Reshaping a nanobody against a START-like domain

The starting design was a nanobody that sat with all three of its binding loops against a START-like domain-containing protein from Bacteroidota. All structures and binding changes here came from a computer model judging predicted interfaces, and none was measured.

The target: MDRKKFKVEFLFRASPKIVYSFLSTPDNLTRWFCDDCNLVDGQFSFDWEGNEEIAFLLESQEDSYLRLQWEDFPDEYLEYKMSRSEVTAETILEITAFCDEDEVEEEKDFWATQMESLRRAMGG

The starting nanobody: QLQLVESGGGLVQAGGSMRLSCAASGTFSDIRMGWHRQAPGKQRELVAKISRGKISYDDSVKGRFTISRDNTKNTVYLQMNSLKVEDTAVYYCAARANPFSLVHYWGQGTQVTVSS

Structure prediction before any mutation:
């Protein structure tokens, strides 16, 4: 199955600092992303329903950028970029991820649902 | 951790039918499951998958194989009809337990042998 890189973009009223903290800290990640989370020496341990998954924090820039690599897929990554809209002063979050070619639209819809959960976790 | 157990394989004559089962141990709310197979000397290939209500088949099995799921038992089935000698392979169940992750869990496989 061909693997496809795709991007999705979302807007948040929360500042880039707040958005970054909800993408990068274990306590905030458990509010929307996973059931449990630890981060030790650049290694995330995430839990979903008793299944542990490991991701490496490959690169980060505070309040603007994160890239995670899943342990079992070294050529693929989950990437977050944060910037400010010059027009509205909202935070623009761009997500880059990978999936099977025939799943791209399904994965974009899934991310849209998850970003609504993130929005609720951050303020409201 | 998620574990997958395949069953239902064996020997069958060409033109016959067989049903494979894959039971997932543990609990997930969003299981994407499928079947792969590996014939002797060949690479493992996708046969069928279920992903969030969408079903996909390899062209070589369309119309002959049917994948289905019993959500109450975390079990996926592969009904194989009109079997051909070329369907001979070890059949593997695969699943993703993590909604954001690309990690797959694999069963140990079950042998299907189709005799002429």
């Amino acid at each position: 199955m061909d693997r496809k890189k795709f991007k999705v973009e979302f807007l948040f009223r929360a500042s880039p600092k707040i958005v970054y903290s909800f993408l990068s800290t274990p306590d905030n990640l458990t509010r929307w992303f996973c059931d449990d989370c630890n981060l030790v020496d650049g290694q995330f341990s995430f839990d979903w329903e008793g299944n542990e998954e490991i991701a490496f924090l490959l690169e980060s820039q505070e309040d603007s950028y994160l890239r995670l690599q899943w342990e079992d897929f070294p050529d693929e990554y989950l990437e977050y970029k944060m910037s400010r809209s010059e027009v509205t002063a909202e935070t623009i979050l761009e997500i880059t991820a990978f999936c099977d070619e025939d799943e791209v639209e399904e994965e974009k819809d899934f991310w849209a649902t998850q970003m609504e959960s993130l929005r609720r976790a951050m303020g409201g | 951790q998620l574990q997958l157990v395949e069953s239902g394989g064996g020997l069958v004559q060409a033109g016959g039918s067989m049903r494979l089962s894959c039971a997932a141990s543990g609990t997930f709310s969003d299981i994407r499951m499928g079947w792969h197979r590996q014939a002797p000397g060949k690479q493992r290939e996708l046969v069928a998958k279920i992903s969030r209500g969408k079903i996909s088949y390899d062209d070589s099995v369309k119309g002959r194989f049917t994948i289905s799921r019993d959500n109450t038992k975390n079990t996926v089935y592969l009904q194989m009809n009109s079997l051909k000698v070329e369907d001979t392979a070890v059949y593997y169940c695969a699943a993703r337990a993590n909604p954001f992750s690309l990690v797959h869990y694999w069963g140990q496989g079950t042998q299907v042998t189709v005799s002429s």

Numbering runs sequentially along each chain, without an antibody scheme. The binder's CDR3 laid Pro99 and Phe100 among aromatic residues, including the target's Trp48, Phe110 and Trp111. CDR2 faced an acidic stretch beginning at target Asp100, while CDR1 hydrogen-bonded to target Glu49. Each round made replacements in the best binder so far, the parent sequence.

Round one changed Arg52 to Ser and Leu102 to Arg. The predicted affinity trailed the parent's. Ser52 gave up packing against target Glu106 and Phe110, and Arg102 brought a positive charge close to target Arg3. Either could have hurt.

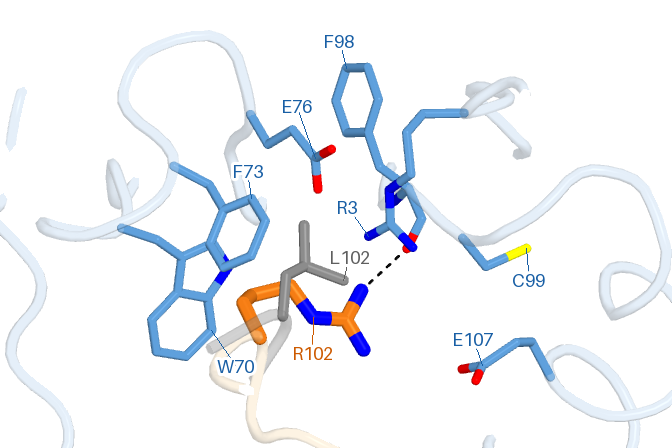
Leu102 to Arg near target Arg3, Trp70 and Phe73, with the old side chain gray, the new one orange and target residues blue. In every panel, a dashed line is a polar contact in that particular model; some don't hold up in repeat predictions, and the text doesn't count them.

Round two changed Phe28 to Ile and Ser101 to Gln. This variant performed worse in the model. The original residues had contacted target Glu49 and Trp70, respectively, but their successors could not be placed reliably, so the cause stayed uncertain.

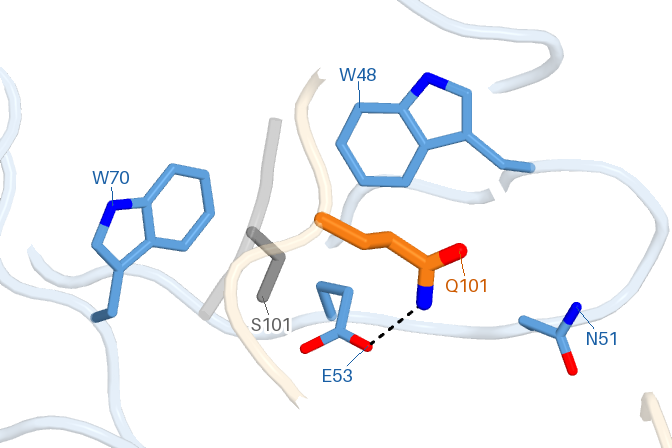
Ser101 to Gln near target Trp48, Glu53 and Trp70.

Round three changed Ile31 to Leu and Leu102 to Pro. The calculation suggested better binding, and both entered the parent sequence. Position 31 made no consistent target contact before or after. Pro102 left target Glu76 but still lay against Trp70 and Phe73. Binder Arg32 gained salt bridges to target Glu103 and Glu106, although Ser29 in CDR1 lost its hydrogen bonds. Proline restricts the backbone and may have steadied CDR3, but its share was not isolated.

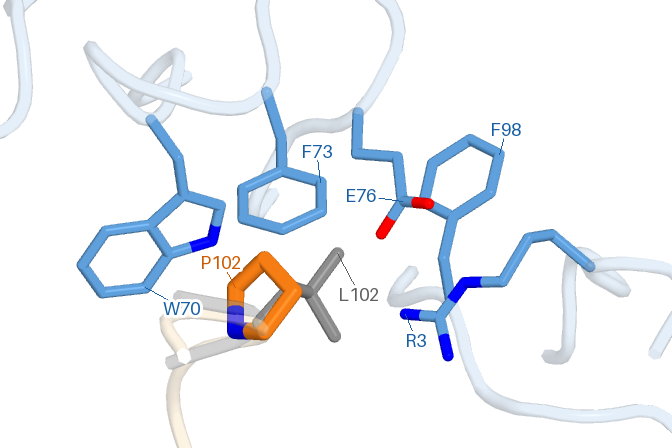
Leu102 to Pro beside target Trp70, Phe73 and Glu76.

Round four changed Phe100 to Met and Ser101 to Tyr. The computed affinity fell below the parent's. Tyr101 added contacts with target Trp48 and Asp72, but Met100 no longer reached target Trp32 or Trp48. A flexible chain may have filled this aromatic pocket less well than a flat ring.

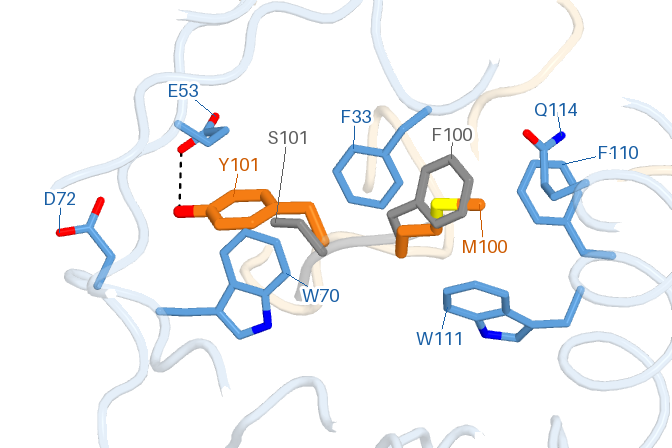
Phe100 to Met and Ser101 to Tyr among target Phe33, Glu53, Trp70 and Trp111.

Round five changed Ala97 to Leu and Ser101 to Thr. The variant outperformed the parent sequence in the model, and both replacements were kept. Leu97 stayed against target Asn51. Thr101 preserved serine's hydrogen bond to target Glu53 and its contact with Trp70, while adding packing against Trp48 and Glu53. A little extra nonpolar bulk at either position plausibly tightened the fit.

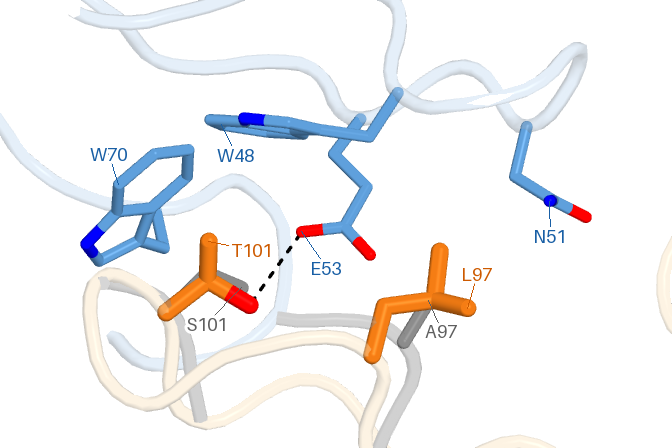
Ala97 to Leu and Ser101 to Thr beside target Trp48, Asn51, Glu53 and Trp70.

Round six changed Phe100 to Leu and Val103 to Trp. The prediction was far poorer binding. Leu100 picked up target Trp70 but lost Trp32, Trp48, Phe110 and Gln114. Trp103 abandoned valine's place against target Glu53 and only grazed the surface. Binder Thr101 and Pro102 also lost contacts, suggesting that the loop had shifted.

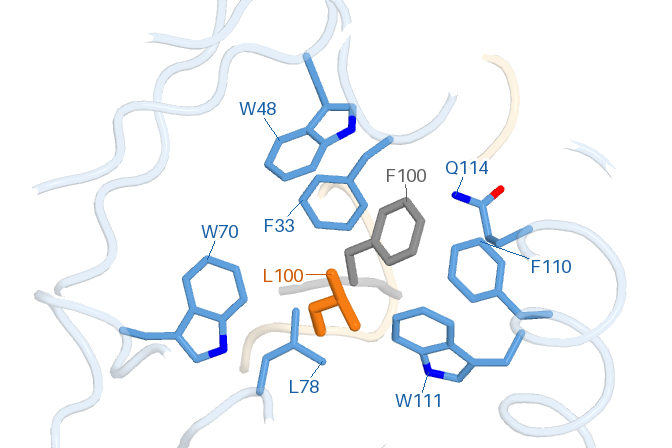
Phe100 to Leu among target Phe33, Trp70, Phe110 and Trp111.

Round seven changed Phe28 to Ser and Val103 to Gly. The expected affinity roughly equalled that of the parent sequence, which stayed in place. Ser28 traded packing for hydrogen bonds at target Glu49, while Gly103 lost the contact with target Glu53. A gain may have offset a loss.

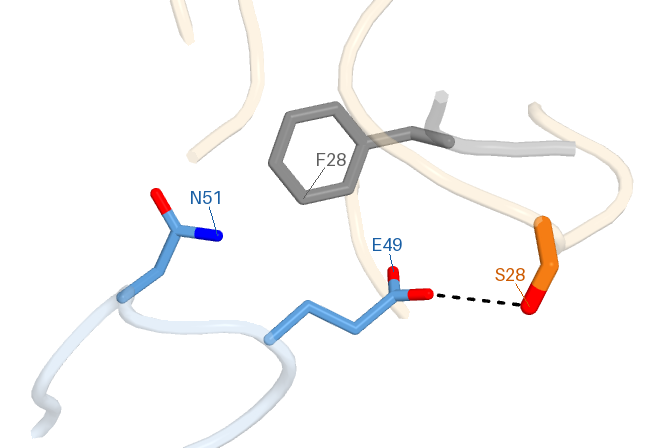
Phe28 to Ser near target Glu49 and Asn51.

Round eight changed Gly53 to Lys and Lys54 to Thr. This variant performed better in the model and became the parent sequence. Where glycine had hardly reached the target, Lys53 lay against its Glu106 and formed a salt bridge with its Asp109. Thr54 gave up a hydrogen bond to the backbone of target Asp102, but met Glu103 and hydrogen-bonded to Glu106. Moving the positive charge and adding a hydroxyl apparently suited this acidic surface.

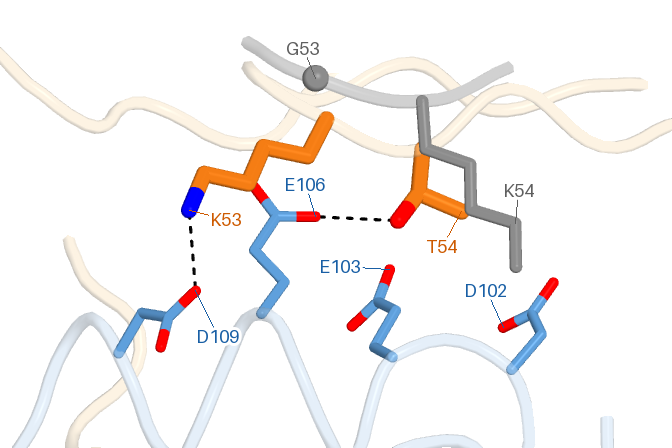
Gly53 to Lys and Lys54 to Thr facing target Asp102, Glu103, Glu106 and Asp109.

Round nine changed Ser51 to Leu and Arg52 to Ser. The calculation pointed to poorer binding. Both positions lost hydrogen bonds to target Glu106. Leu51 instead pressed against target Glu103 and Glu106, probably a poor trade, since a hydrocarbon side chain cannot hydrogen-bond to a carboxylate.

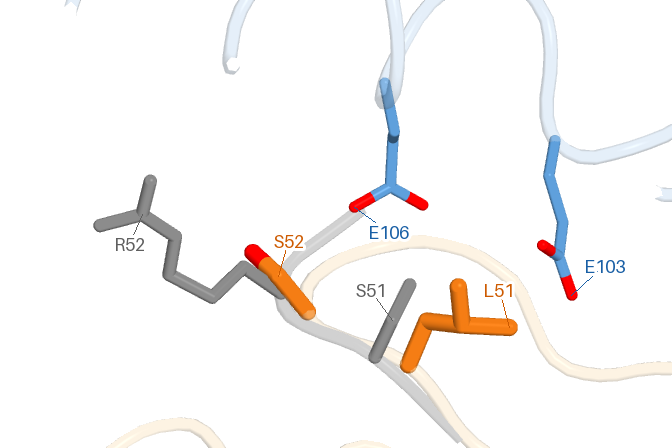
Ser51 to Leu and Arg52 to Ser beside target Glu103 and Glu106.

Round ten changed Phe28 to Ser and Thr54 to Ser. The predicted affinity about matched the parent's, and neither was kept. Ser28 again hydrogen-bonded to target Glu49 at the expense of packing, while Ser54 lost threonine's hold on target Glu103 and Glu106. The effects may have cancelled.

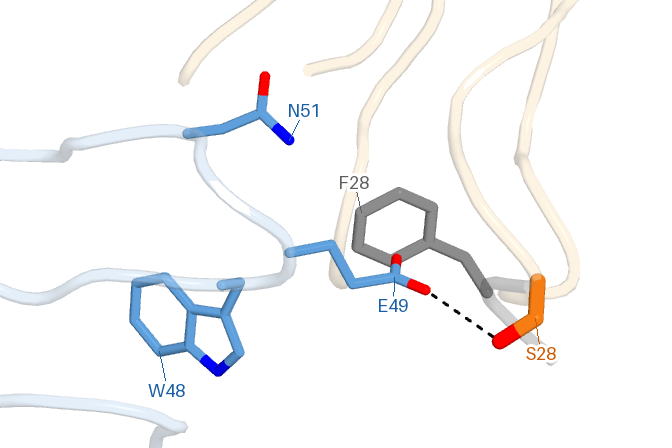
Phe28 to Ser near target Trp48, Glu49 and Asn51.

Round eleven changed Pro99 to Val and Val103 to Gly. The variant performed far worse in the model. Position 99 moved from target Phe110 to Trp48, position 103 let go of target Glu53, and CDR1 lost contacts too. Removing a proline while adding a glycine may have left CDR3 too flexible.

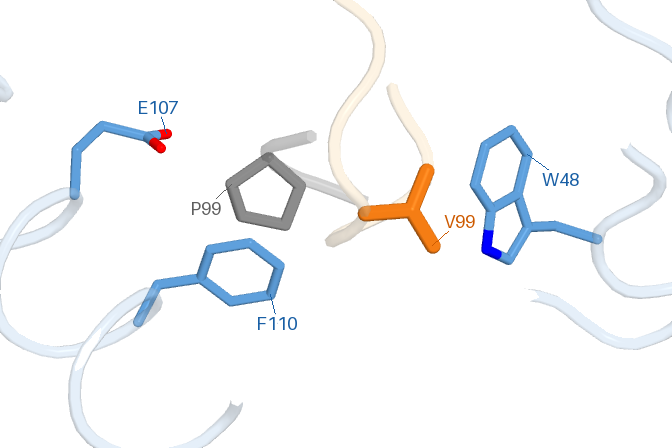
Pro99 to Val near target Trp48, Glu107 and Phe110.

Round twelve changed Ser51 to Leu and Pro99 to Val. Modelling suggested weaker binding. Val99 kept target Phe110 and added Trp111, but Leu51 again forfeited the hydrogen bond to target Glu106. Binder Arg32 also lost its salt bridges to target Glu103 and Glu106, so the cost may have been largely polar.

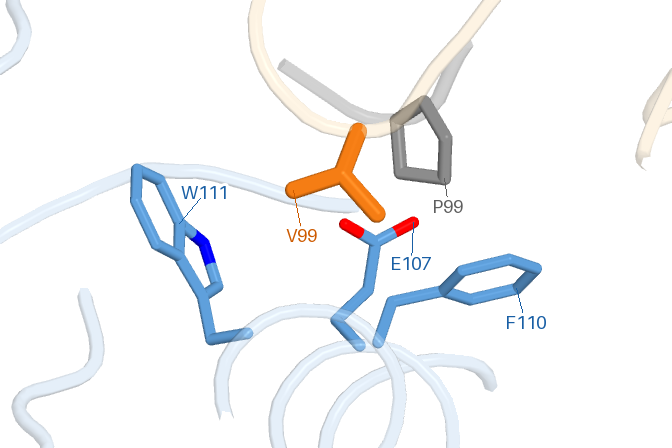
Pro99 to Val near target Glu107, Phe110 and Trp111.

Round thirteen changed Ser51 to Phe and Val103 to Ala. The computed affinity trailed the parent's by a wide margin. Phe51 put a ring against target Glu106 where a hydrogen bond had been, and Ala103 scarcely reached target Glu53. Weakening two loops together might explain the size of the drop.

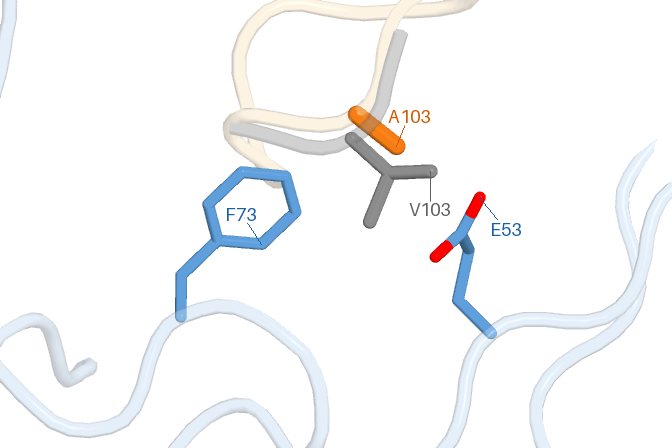
Val103 to Ala near target Glu53 and Phe73.

Round fourteen changed Arg52 to Ser and Pro99 to Val. In the model, this variant fared worse than the parent sequence. Position 52 still hydrogen-bonded to target Glu106 and position 99 still met target Phe110, so local contacts explained little, though CDR1 lost some of its hold.

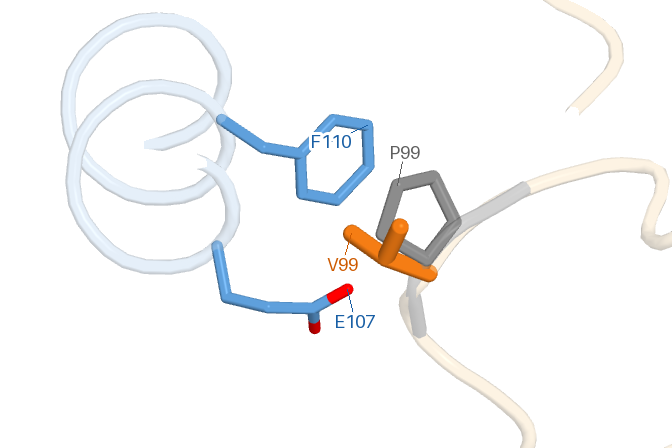
Pro99 to Val beside target Glu107 and Phe110.

Round fifteen changed Asn98 to Leu and Phe100 to Tyr. The calculation indicated poorer binding. Leu98 settled against target Trp48, which asparagine had only brushed. Tyr100 lost target Trp32 but gained Trp48, along with hydrogen bonds to Trp70 and Gln114. These contacts did not readily explain the decline, although burying a hydroxyl can be costly.

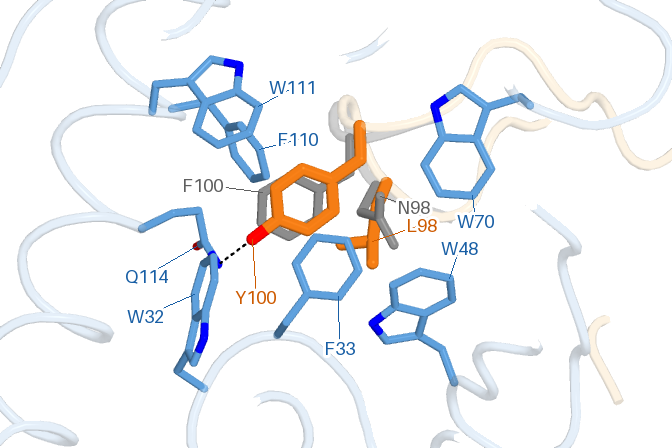
Asn98 to Leu and Phe100 to Tyr among target Trp32, Trp48, Trp70 and Gln114.

Round sixteen changed Asp30 to Leu and Asn98 to Leu. The expected affinity fell far below the parent's. Leu30 removed a negative charge near target Glu106 but found no lasting contact. Leu98 again lay on target Trp48, while binder Thr27 lost its hydrogen bonds to target Glu49 and binder Phe28 left target Trp48. The original polar residues may have helped shape the loops.

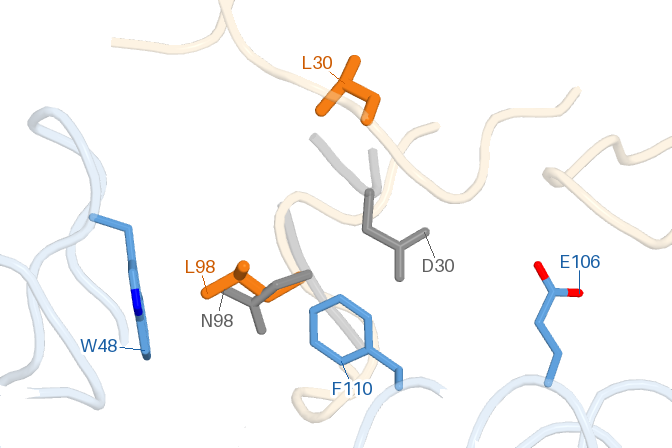
Asp30 to Leu and Asn98 to Leu with target Trp48, Glu106 and Phe110.

Round seventeen changed Phe28 to Asn and Leu97 to Asn. The variant was predicted to perform worse than the parent sequence. Both positions stopped packing against target Trp48, and binder Thr101 lost its hydrogen bond to target Glu53. Small amides probably covered the tryptophan less well than the nonpolar side chains had.

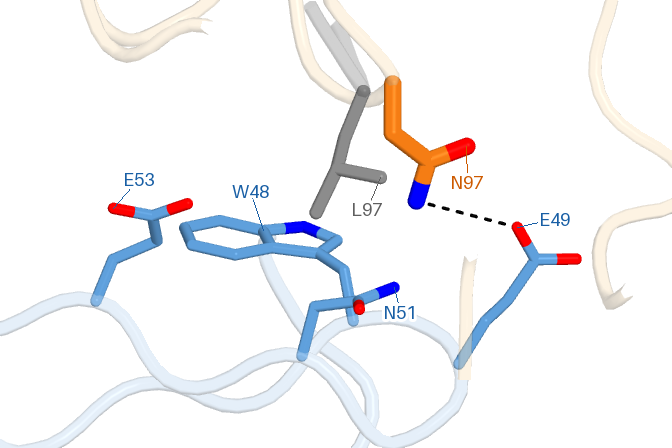
Leu97 to Asn near target Trp48, Asn51 and Glu53.

The best design overall was the one from round eight, predicted to bind far better than the start, with a confidently modelled interface. It carried Ile31 to Leu, Gly53 to Lys, Lys54 to Thr, Ala97 to Leu, Ser101 to Thr and Leu102 to Pro.

Its sequence: QLQLVESGGGLVQAGGSMRLSCAASGTFSDLRMGWHRQAPGKQRELVAKISRKTISYDDSVKGRFTISRDNTKNTVYLQMNSLKVEDTAVYYCAARLNPFTPVHYWGQGTQVTVSS

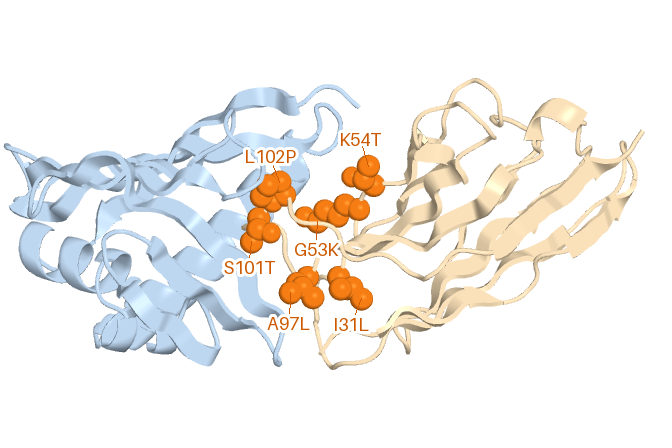
The final complex, with the target pale blue, the binder pale orange and side chains that differ from the start as orange spheres.

So what did this target want from a binder? Replacements came in pairs, so lessons about single positions remain inferences. Against the aromatic patch, the predictions favored a closely fitting CDR3: nonpolar Leu97, prolines at 99 and 102, the plain ring of Phe100, and a small, branched hydrogen-bonding residue in Thr101. Valine looked the safest choice at binder position 103, though glycine was tolerated once.

Against the acidic patch, the predictions favored positive charges at binder Arg32, Lys49 and Lys53, with small hydroxyl side chains at Ser51 and Thr54. Binder position 28 accepted either a packing phenylalanine or a hydrogen-bonding serine. The changes to avoid, on this computed evidence, were greasy residues at binder positions 51 and 98, arginine at 102 beside the target's Arg3, and any of the substitutes tried for the binder's Arg52, Pro99 or Phe100.